A site built from helices and loops, with greasy side chains lying among charged and amide groups, poses a double problem: a binder has to cover the nonpolar surface without denying the polar groups their partners. Here that site belonged to an XRE family transcriptional regulator from Haemophilus parahaemolyticus, and the binder was a nanobody. Every structure and every change in binding described below was computed, and none was measured.

Target sequence: MDNLKPNAKEFYNPSPEYISGLIAIIQNKTGFSLAKIDYMLGLSRGTLRNYMRDPQTDERYRPHPYTVQFTLEELIKNLQAEKSE

Starting nanobody, numbered sequentially rather than by an antibody scheme: EVQLVESGGGLVQPGGSLRLSCAASGRTDSIYANGWFRQAPGKGRELVASIITDDGDTYYPDSVEGRFTISRDNAKRMVYLQMNSLRAEDTAVYYCAAFAETRDGRLPLYWGQGTQVTVSS

This is the structural model for those sequences.
């Protein structure tokens, strides 16, 4: 456990579609609002929304950092483990 | 390692209905959620439906809630999108997606090739 491998070089996926999908899965499993997930991750309100905006048409788009991706992926794993119990 | 092939796109009048199908093959036991995305001209892909494999819980954004329904048939390895009350703004290429987990803990997102849906009078 102490040797968990976040590894941006190997695992980072900068796609807004990917991060949008992860967030949707979390909202589906928890019922949480986007603002609640921002708060849980220690992010300013509206941060996750900017990662999901259309990069072709919305100047407010910002690519998500790997740290956010990793945290959402770990949250999904934790939610799956709790459901299995 | 998951392959996805969409079908069922076409031309339909406003107010009409269409059912999209997605056939999954390969390591389909690794899939923990399925989704449908769409991409209109000049825009990026947006999620329009998702379903969790374990419990069948679904999600829809407000723009399609009440009009679109995602479903799965595990035995046939199929995912469907039923689209009712179609509008011109629903015109897009629709992509089937699979959220999977590999044995080493990666969470890849697999895509189909897309199927065109055109809503016009």
């Amino acid at each position: 456990m102490d040797n968990l491998k976040p590894n941006a070089k190997e695992f980072y996926n900068p796609s807004p579609e990917y991060i949008s999908g992860l967030i949707a899965i979390i909202q589906n499993k928890t019922g949480f609002s986007l603002a609640k997930i921002d708060y849980m991750l220690g992010l300013s309100r509206g941060t996750l929304r900017n990662y999901m905006r259309d990069p072709q048409t919305d100047e407010r788009y910002r690519p998500h950092p790997y740290t956010v991706q990793f945290t959402l992926e770990e949250l999904i794993k934790n939610l799956q483990a709790e459901k299995s119990e | 390692e998951v392959q996805l092939v969409e079908s069922g796109g076409g031309l339909v009048q406003p107010g009409g209905s269409l059912r999209l199908s997605c056939a999954a093959s390969g390591r389909t036991d690794s899939i923990y959620a399925n989704g449908w995305f769409r991409q209109a001209p000049g825009k990026g892909r947006e999620l329009v439906a998702s379903i969790i494999t374990d419990d069948g819980d679904t999600y829809y954004p407000d723009s399609v809630e009440g009009r679109f329904t995602i479903s799965r048939d595990n035995a046939k390895r199929m995912v469907y999108l039923q689209m009712n009350s179609l509008r011109a703004e629903d015109t897009a290429v629709y992509y089937c997606a699979a959220f999977a987990e590999t044995r080493d803990g990666r969470l890849p997102l697999y895509w189909g090739q897309g199927t065109q849906v055109t809503v016009s009078s």

In the starting model, the nanobody's Tyr32, Ala33, Ile52 and Phe99 gathered around the target's Ile25, while its framework residues Phe37, Arg45 and Trp111 lay against the target's Glu17. Each variant was compared with the parent sequence, meaning the best design up to that point.

The first variant changed threonine 58 to asparagine and tyrosine 59 to histidine in CDR2, and predicted affinity rose. Tyr59 had rested on the target's Ala24 and Asn28, whereas His59 hydrogen-bonded to Gln27 and made a backbone hydrogen bond with Asn28. Position 58 only grazed the target either way. A better polar match may explain the gain, and this variant became the parent sequence.

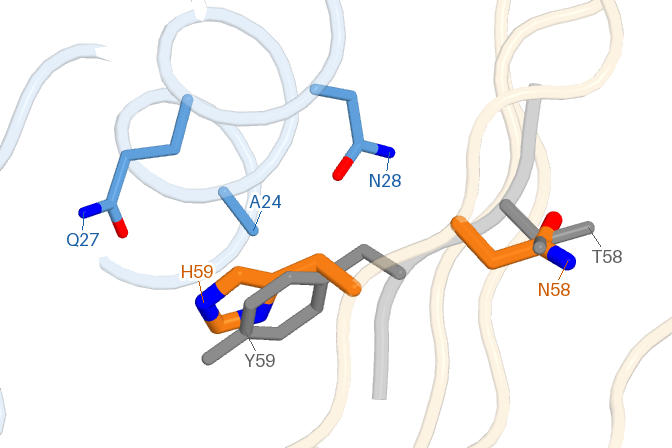
Tyrosine 59 to histidine and threonine 58 to asparagine near the target's Ala24, Gln27 and Asn28, with old side chains gray, new ones orange and target residues blue. Only one of the repeated predictions is pictured each time, with dashes for its possible hydrogen bonds; a bond that most other predictions lack is treated as absent in the text.

The model suggested that returning asparagine 58 to threonine and histidine 59 to tyrosine, along with phenylalanine 99 to leucine and aspartate 104 to serine in CDR3, greatly hindered recognition. No reliable pose emerged, so the loss could not be traced to any one mutation.

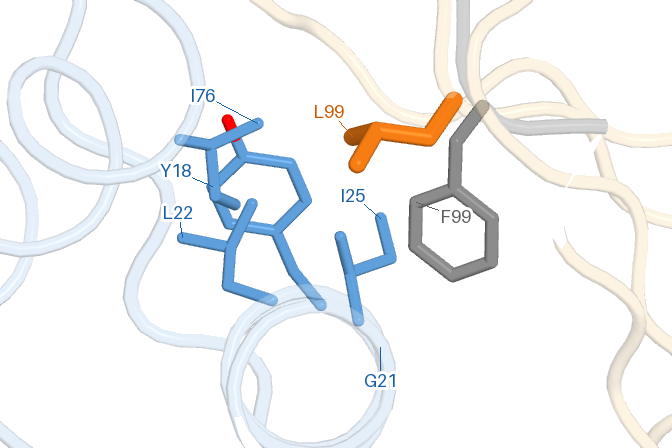
Phenylalanine 99 to leucine, with the target's Tyr18, Gly21, Leu22 and Ile25.

A variant combining tyrosine 32 to leucine in CDR1 with aspartate 54 to alanine in CDR2 was predicted to bind far more weakly than the parent sequence. Tyr32 had covered the target's Ile25, Ile76 and Gln80, but leucine reached only Gln80. Ala54 lost a faint contact with the target's Lys83, and the binder's His59 lost its hydrogen bonds.

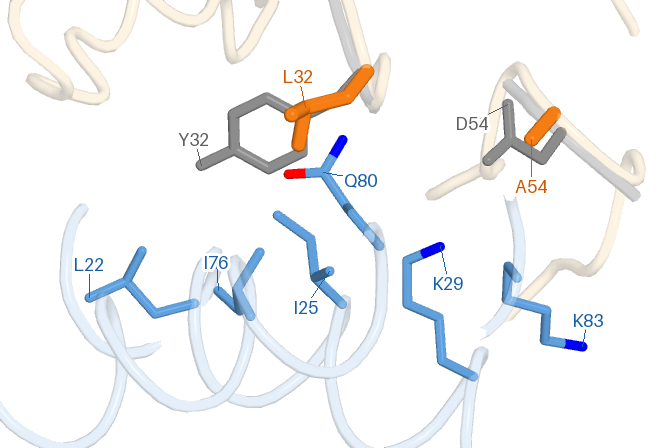
Tyrosine 32 to leucine and aspartate 54 to alanine, with the target's Ile25, Ile76, Gln80 and Lys83.

Changing asparagine 58 to threonine and, in CDR3, leucine 109 to phenylalanine lowered predicted affinity. Phe109 sat on the target's Tyr18 as leucine had, and position 58 stayed marginal, so the contacts offered no clear explanation.

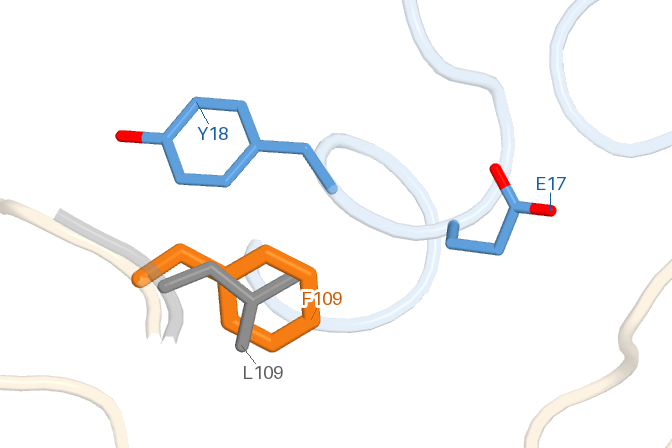
Leucine 109 to phenylalanine beside the target's Glu17 and Tyr18.

Isoleucine 51 to tyrosine in CDR2, paired with leucine 107 to glutamine in CDR3, severely impaired modelled recognition. Leu107 had lain against the target's Glu73 and Lys77, with a backbone hydrogen bond to Tyr18. A polar amide may suit that spot poorly, though the variant could not be placed with confidence.

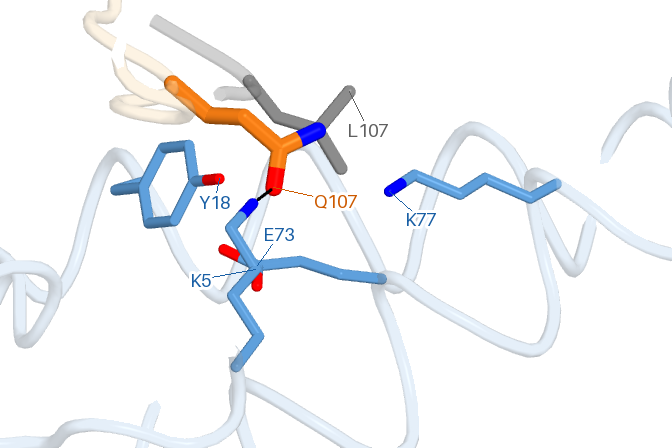
Leucine 107 to glutamine, with the target's Tyr18, Glu73 and Lys77.

With phenylalanine 99 to histidine and arginine 106 to glutamine, both in CDR3, binding was expected to be much weaker. Phe99 had covered the target's Gly21 and Ile25, and Arg106 had formed a salt bridge with Glu10 and leaned on Phe11. No dependable pose remained, perhaps because nonpolar cover and a charge pair were given up together.

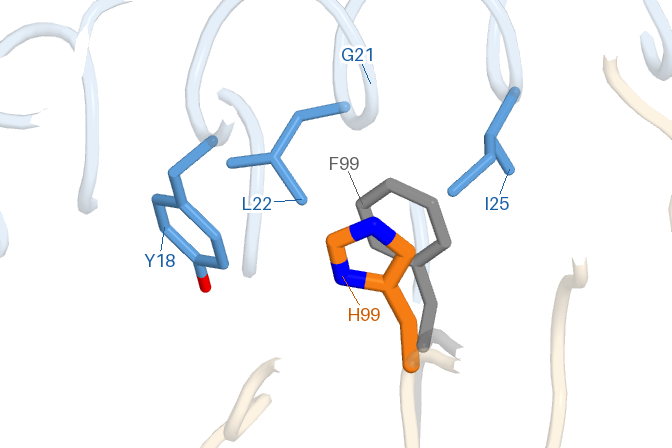
Phenylalanine 99 to histidine, laid onto the earlier design's pose, with the target's Tyr18, Gly21, Leu22 and Ile25.

Serine 50 to threonine in CDR2 and glutamate 101 to proline in CDR3 together reduced computed affinity. Thr50 kept serine's hydrogen bond to the target's Asn28 and added contact with Ala24. Pro101 made no lasting contact, and the binder's Leu107 left the target's Glu73, but these mixed shifts did not clearly account for the decline.

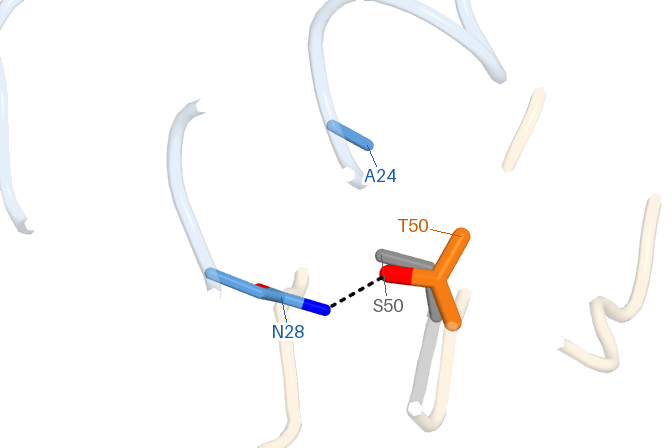
Serine 50 to threonine near the target's Ala24 and Asn28.

According to the model, tyrosine 32 to arginine with serine 50 to lysine strongly hindered recognition. There was no trustworthy pose to inspect. Long cations had replaced a ring on the target's Ile25 and Ile76 and a small hydrogen-bonding partner for Asn28, plausibly a poor fit at both sites.

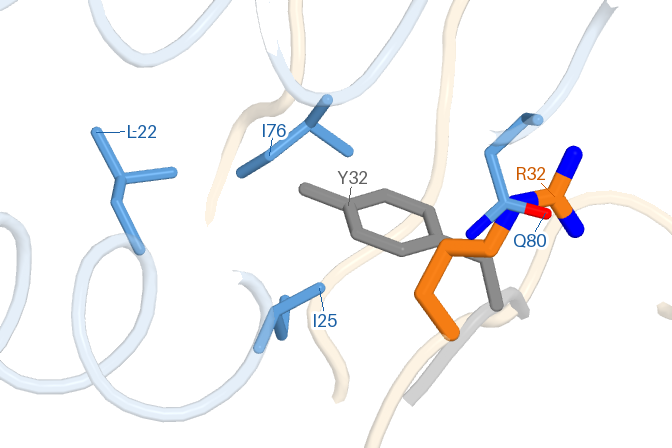
Tyrosine 32 to arginine, with the target's Leu22, Ile25, Ile76 and Gln80.

Against the parent sequence, the CDR3 variant carrying glycine 105 to tryptophan and leucine 107 to arginine was a far weaker predicted binder. Trp105 spread over the target's Asn3, Lys5 and Phe11 but lost glycine's backbone hydrogen bond to Lys77. Arg107 gained a salt bridge with the target's Glu73 while approaching Lys5 and Lys77, where repulsion may have outweighed the benefit.

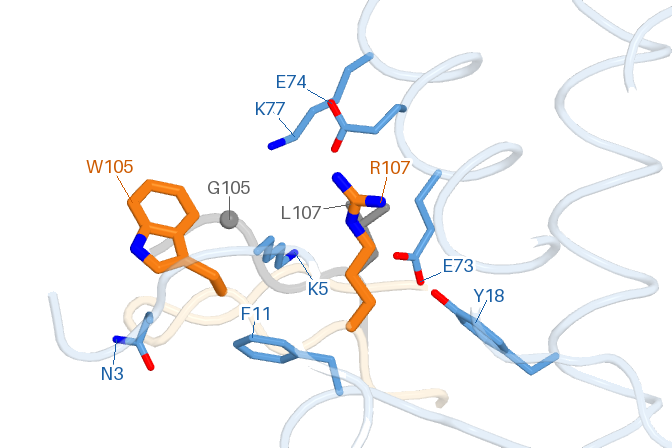
Leucine 107 to arginine and glycine 105 to tryptophan, with the target's Lys5, Phe11, Glu73 and Lys77.

Mutating arginine 106 to glycine and leucine 107 to isoleucine lowered predicted affinity. Ile107 found the target's Tyr18, Leu22 and Ile76, but Gly106 gave up Glu10 and Phe11. The binder's Gly105 also lost its backbone hydrogen bonds, suggesting that the loop had become less well anchored.

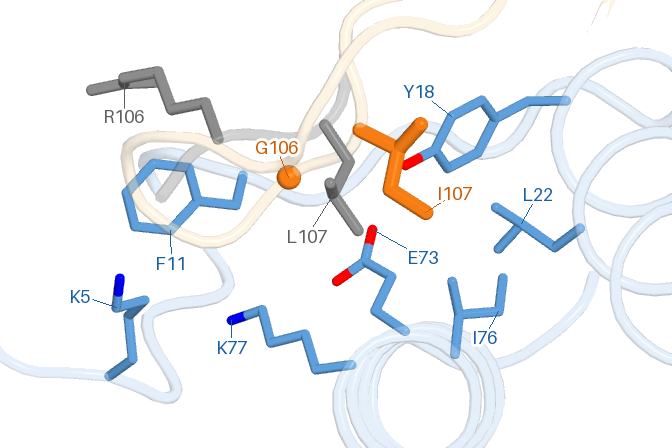
Leucine 107 to isoleucine and arginine 106 to glycine, with the target's Phe11, Tyr18, Leu22 and Ile76.

The combination of asparagine 58 to tyrosine, arginine 106 to valine, leucine 107 to histidine and leucine 109 to methionine sharply worsened modelled recognition. It altered much of the CDR3 stretch facing the target's Phe11 and Tyr18, and without a credible pose the cause remained open.

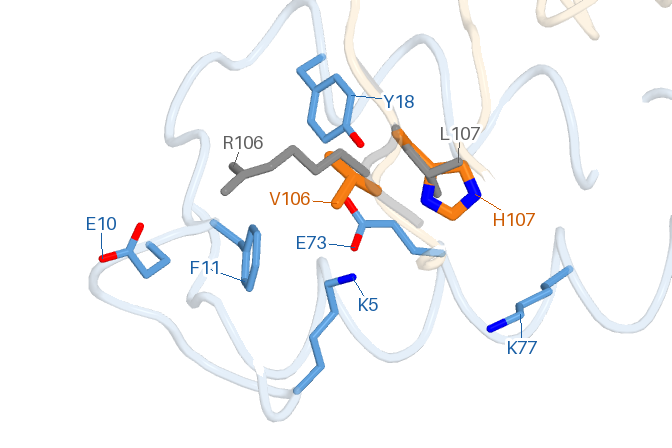
Leucine 107 to histidine and arginine 106 to valine, with the target's Glu10, Phe11, Tyr18 and Glu73.

A variant with tyrosine 32 to leucine and, in CDR3, proline 108 to arginine was predicted to bind more tightly, and it became the parent sequence. Leu32 had little contact, and Arg108, like the proline, had no steady partner. Elsewhere, the binder's Leu47, Phe99 and Glu101 picked up the target's Ser20, Tyr18 and Leu4, respectively, while some polar contacts lapsed. The benefit may have been indirect. Leu32 had earlier fared badly alongside Ala54, a reminder that a mutation is judged with its companions.

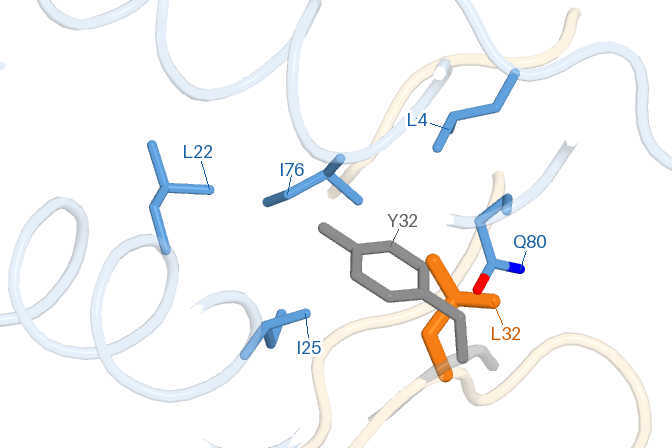
Tyrosine 32 to leucine, with the target's Leu4, Ile25, Ile76 and Gln80.

Serine 50 to aspartate with aspartate 104 to tyrosine caused a large drop in computed affinity and left the pose uncertain. Asp104 had merely brushed the target's Lys5, whereas Ser50 had hydrogen-bonded to Asn28. As with threonine and lysine before, position 50 may have had trouble accepting more bulk.

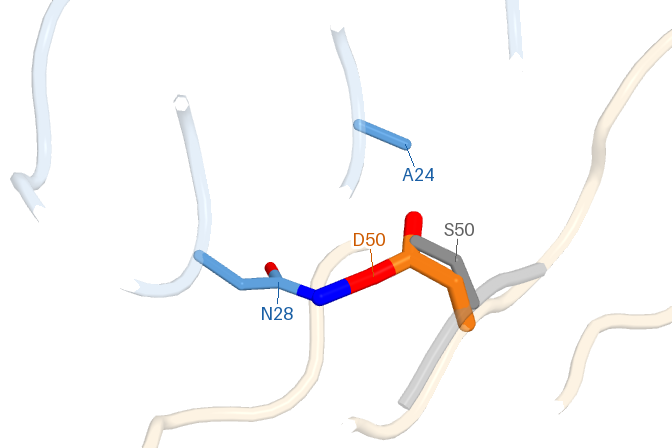
Serine 50 to aspartate near the target's Ala24 and Asn28.

The model suggested that serine 30 to glycine and isoleucine 31 to threonine in CDR1, together with phenylalanine 99 to leucine and glutamate 101 to proline, enhanced recognition. Leu99 kept the target's Tyr18, Gly21 and Ile25 and added Leu22, perhaps nestling more closely against the helix. Pro101 stayed on the target's Leu4, and positions 30 and 31 had no stable contacts. The binder's Asp55 and Asp57 replaced Ser50 as hydrogen-bonding partners of the target's Asn28. Although Leu99 and Pro101 had each appeared in losing combinations, all four mutations now entered the parent sequence.

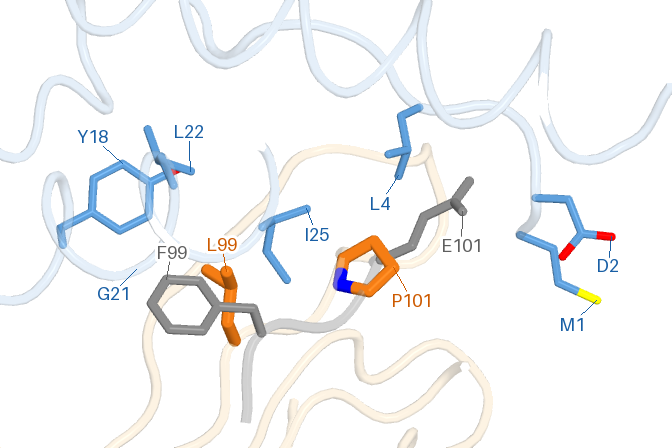
Phenylalanine 99 to leucine and glutamate 101 to proline, with the target's Leu4, Tyr18, Gly21, Leu22 and Ile25.

With aspartate 55 to tyrosine in CDR2 and leucine 99 to aspartate, predicted binding was far weaker. The nanobody adopted a different pose: Tyr55 bonded to the target's Arg62 instead of Asn28, and Asp99 moved to Tyr12, Pro65 and Tyr66. Burying a carboxylate on the original nonpolar patch was probably too costly.

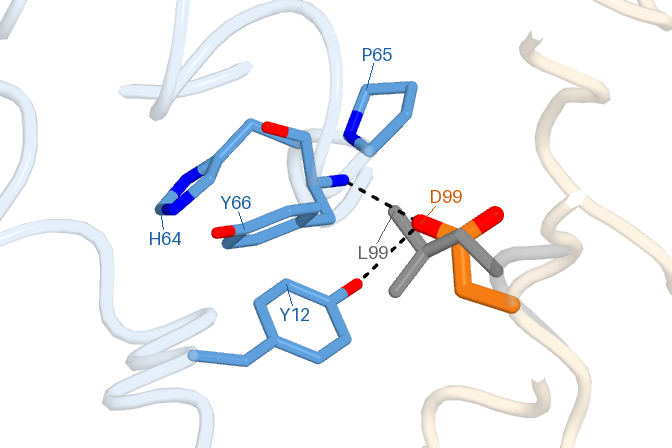
Leucine 99 to aspartate, with the old binder laid onto the new pose, near the target's Tyr12, Pro65 and Tyr66.

In CDR3, aspartate 104 to serine, leucine 107 to isoleucine, arginine 108 to serine and leucine 109 to isoleucine lowered predicted affinity. The isoleucines kept or extended the leucines' contacts, and position 104 remained peripheral. In this parent sequence, however, Arg108 had come to hydrogen-bond to the target's Asn7 and rest on Phe11, and serine did neither.

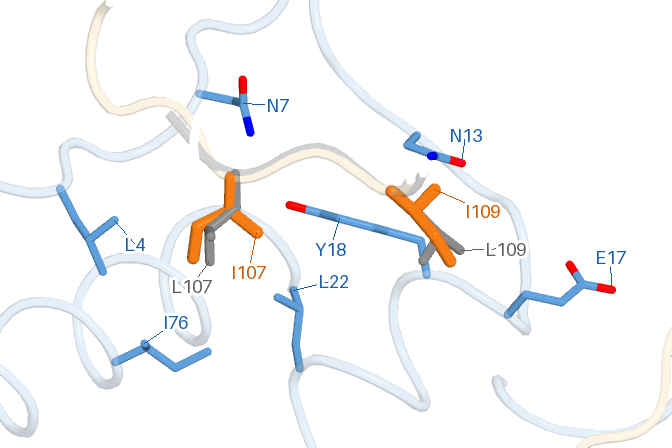
Leucine 107 to isoleucine and leucine 109 to isoleucine, with the target's Leu4, Glu17, Tyr18, Leu22 and Ile76.

Leucine 99 to phenylalanine with arginine 108 to phenylalanine greatly hindered computed recognition. Phe99 touched the same target residues as leucine, but Phe108 abandoned Asn7 and Phe11 and only skimmed Tyr18, making the arginine's removal the likelier cause.

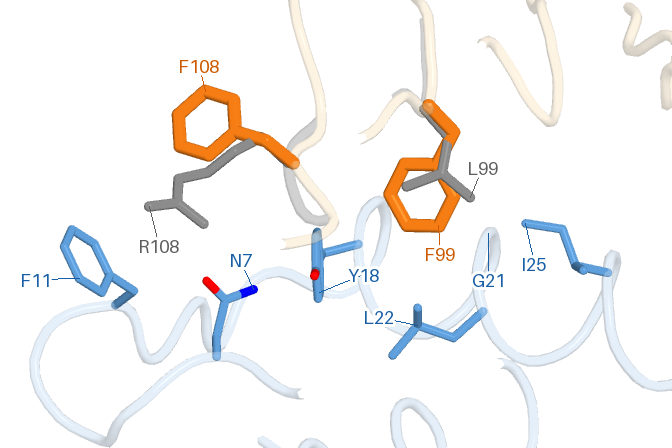
Leucine 99 to phenylalanine and arginine 108 to phenylalanine, with the target's Asn7, Phe11, Tyr18 and Ile25.

The variant bearing aspartate 57 to glutamate in CDR2 and arginine 108 to tyrosine was expected to bind much more weakly than the parent sequence. Glu57 touched the target's Asn28 without hydrogen-bonding to it, and Tyr108 lost Asn7 and Phe11. The binder's Arg106 took over those contacts, apparently without making up the loss.

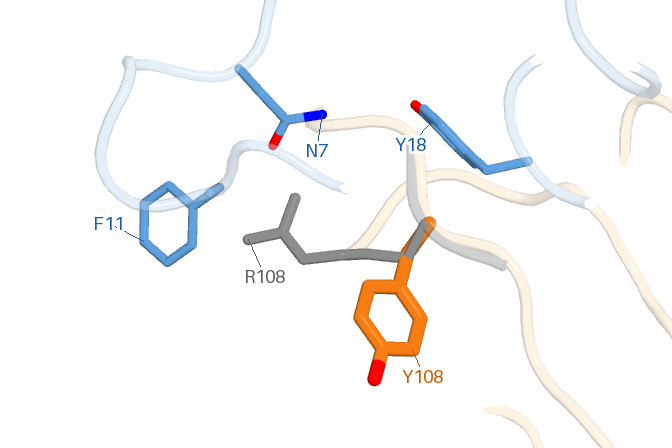
Arginine 108 to tyrosine, with the target's Asn7, Phe11 and Tyr18.

Leucine 99 to tyrosine with glycine 105 to alanine left predicted affinity about the same, and the parent sequence was retained. Tyr99 gave up the target's Leu22 and Ile25 but hydrogen-bonded to the backbone of Glu17, possibly an even trade. Ala105 preserved the main-chain hydrogen bond with the target's Lys5.

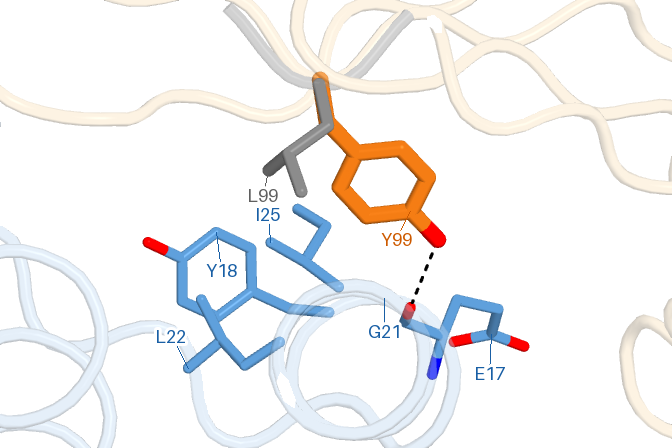
Leucine 99 to tyrosine, with the target's Glu17, Tyr18, Gly21, Leu22 and Ile25.

The best design overall therefore carried Gly30, Thr31, Leu32, Asn58, His59, Leu99, Pro101 and Arg108. It had a confidently modelled interface and was predicted to bind far better than the starting nanobody.

Final sequence: EVQLVESGGGLVQPGGSLRLSCAASGRTDGTLANGWFRQAPGKGRELVASIITDDGDNHYPDSVEGRFTISRDNAKRMVYLQMNSLRAEDTAVYYCAALAPTRDGRLRLYWGQGTQVTVSS

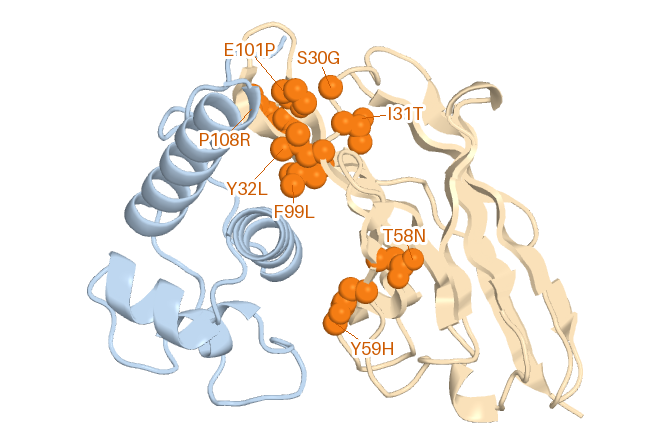
The whole final complex, with the target pale blue, the binder pale orange and side chains that differ from the start shown as orange spheres.

Because mutations were always tested in groups, the lessons for individual positions are inferences. The predictions favored nonpolar cover for the target's Tyr18, Gly21, Leu22, Ile25 and Ile76, supplied by binder leucines at 32, 99, 107 and 109, with tyrosine also tolerated at 99. The nanobody framework stayed against the target's Glu17 in both the starting and final models.

Around that core, the predictions favored well-placed polar groups on the binder: Asp55 and Asp57 for the target's Asn28, Asp54 for Lys29 and Lys83, and Arg108 for Asn7 and Phe11, with a small residue at 105 pairing its backbone with Lys5. They disfavored variants that put charge at binder positions 32 or 99, placed polar or cationic side chains at 107, enlarged Ser50, or replaced Arg106 or Arg108.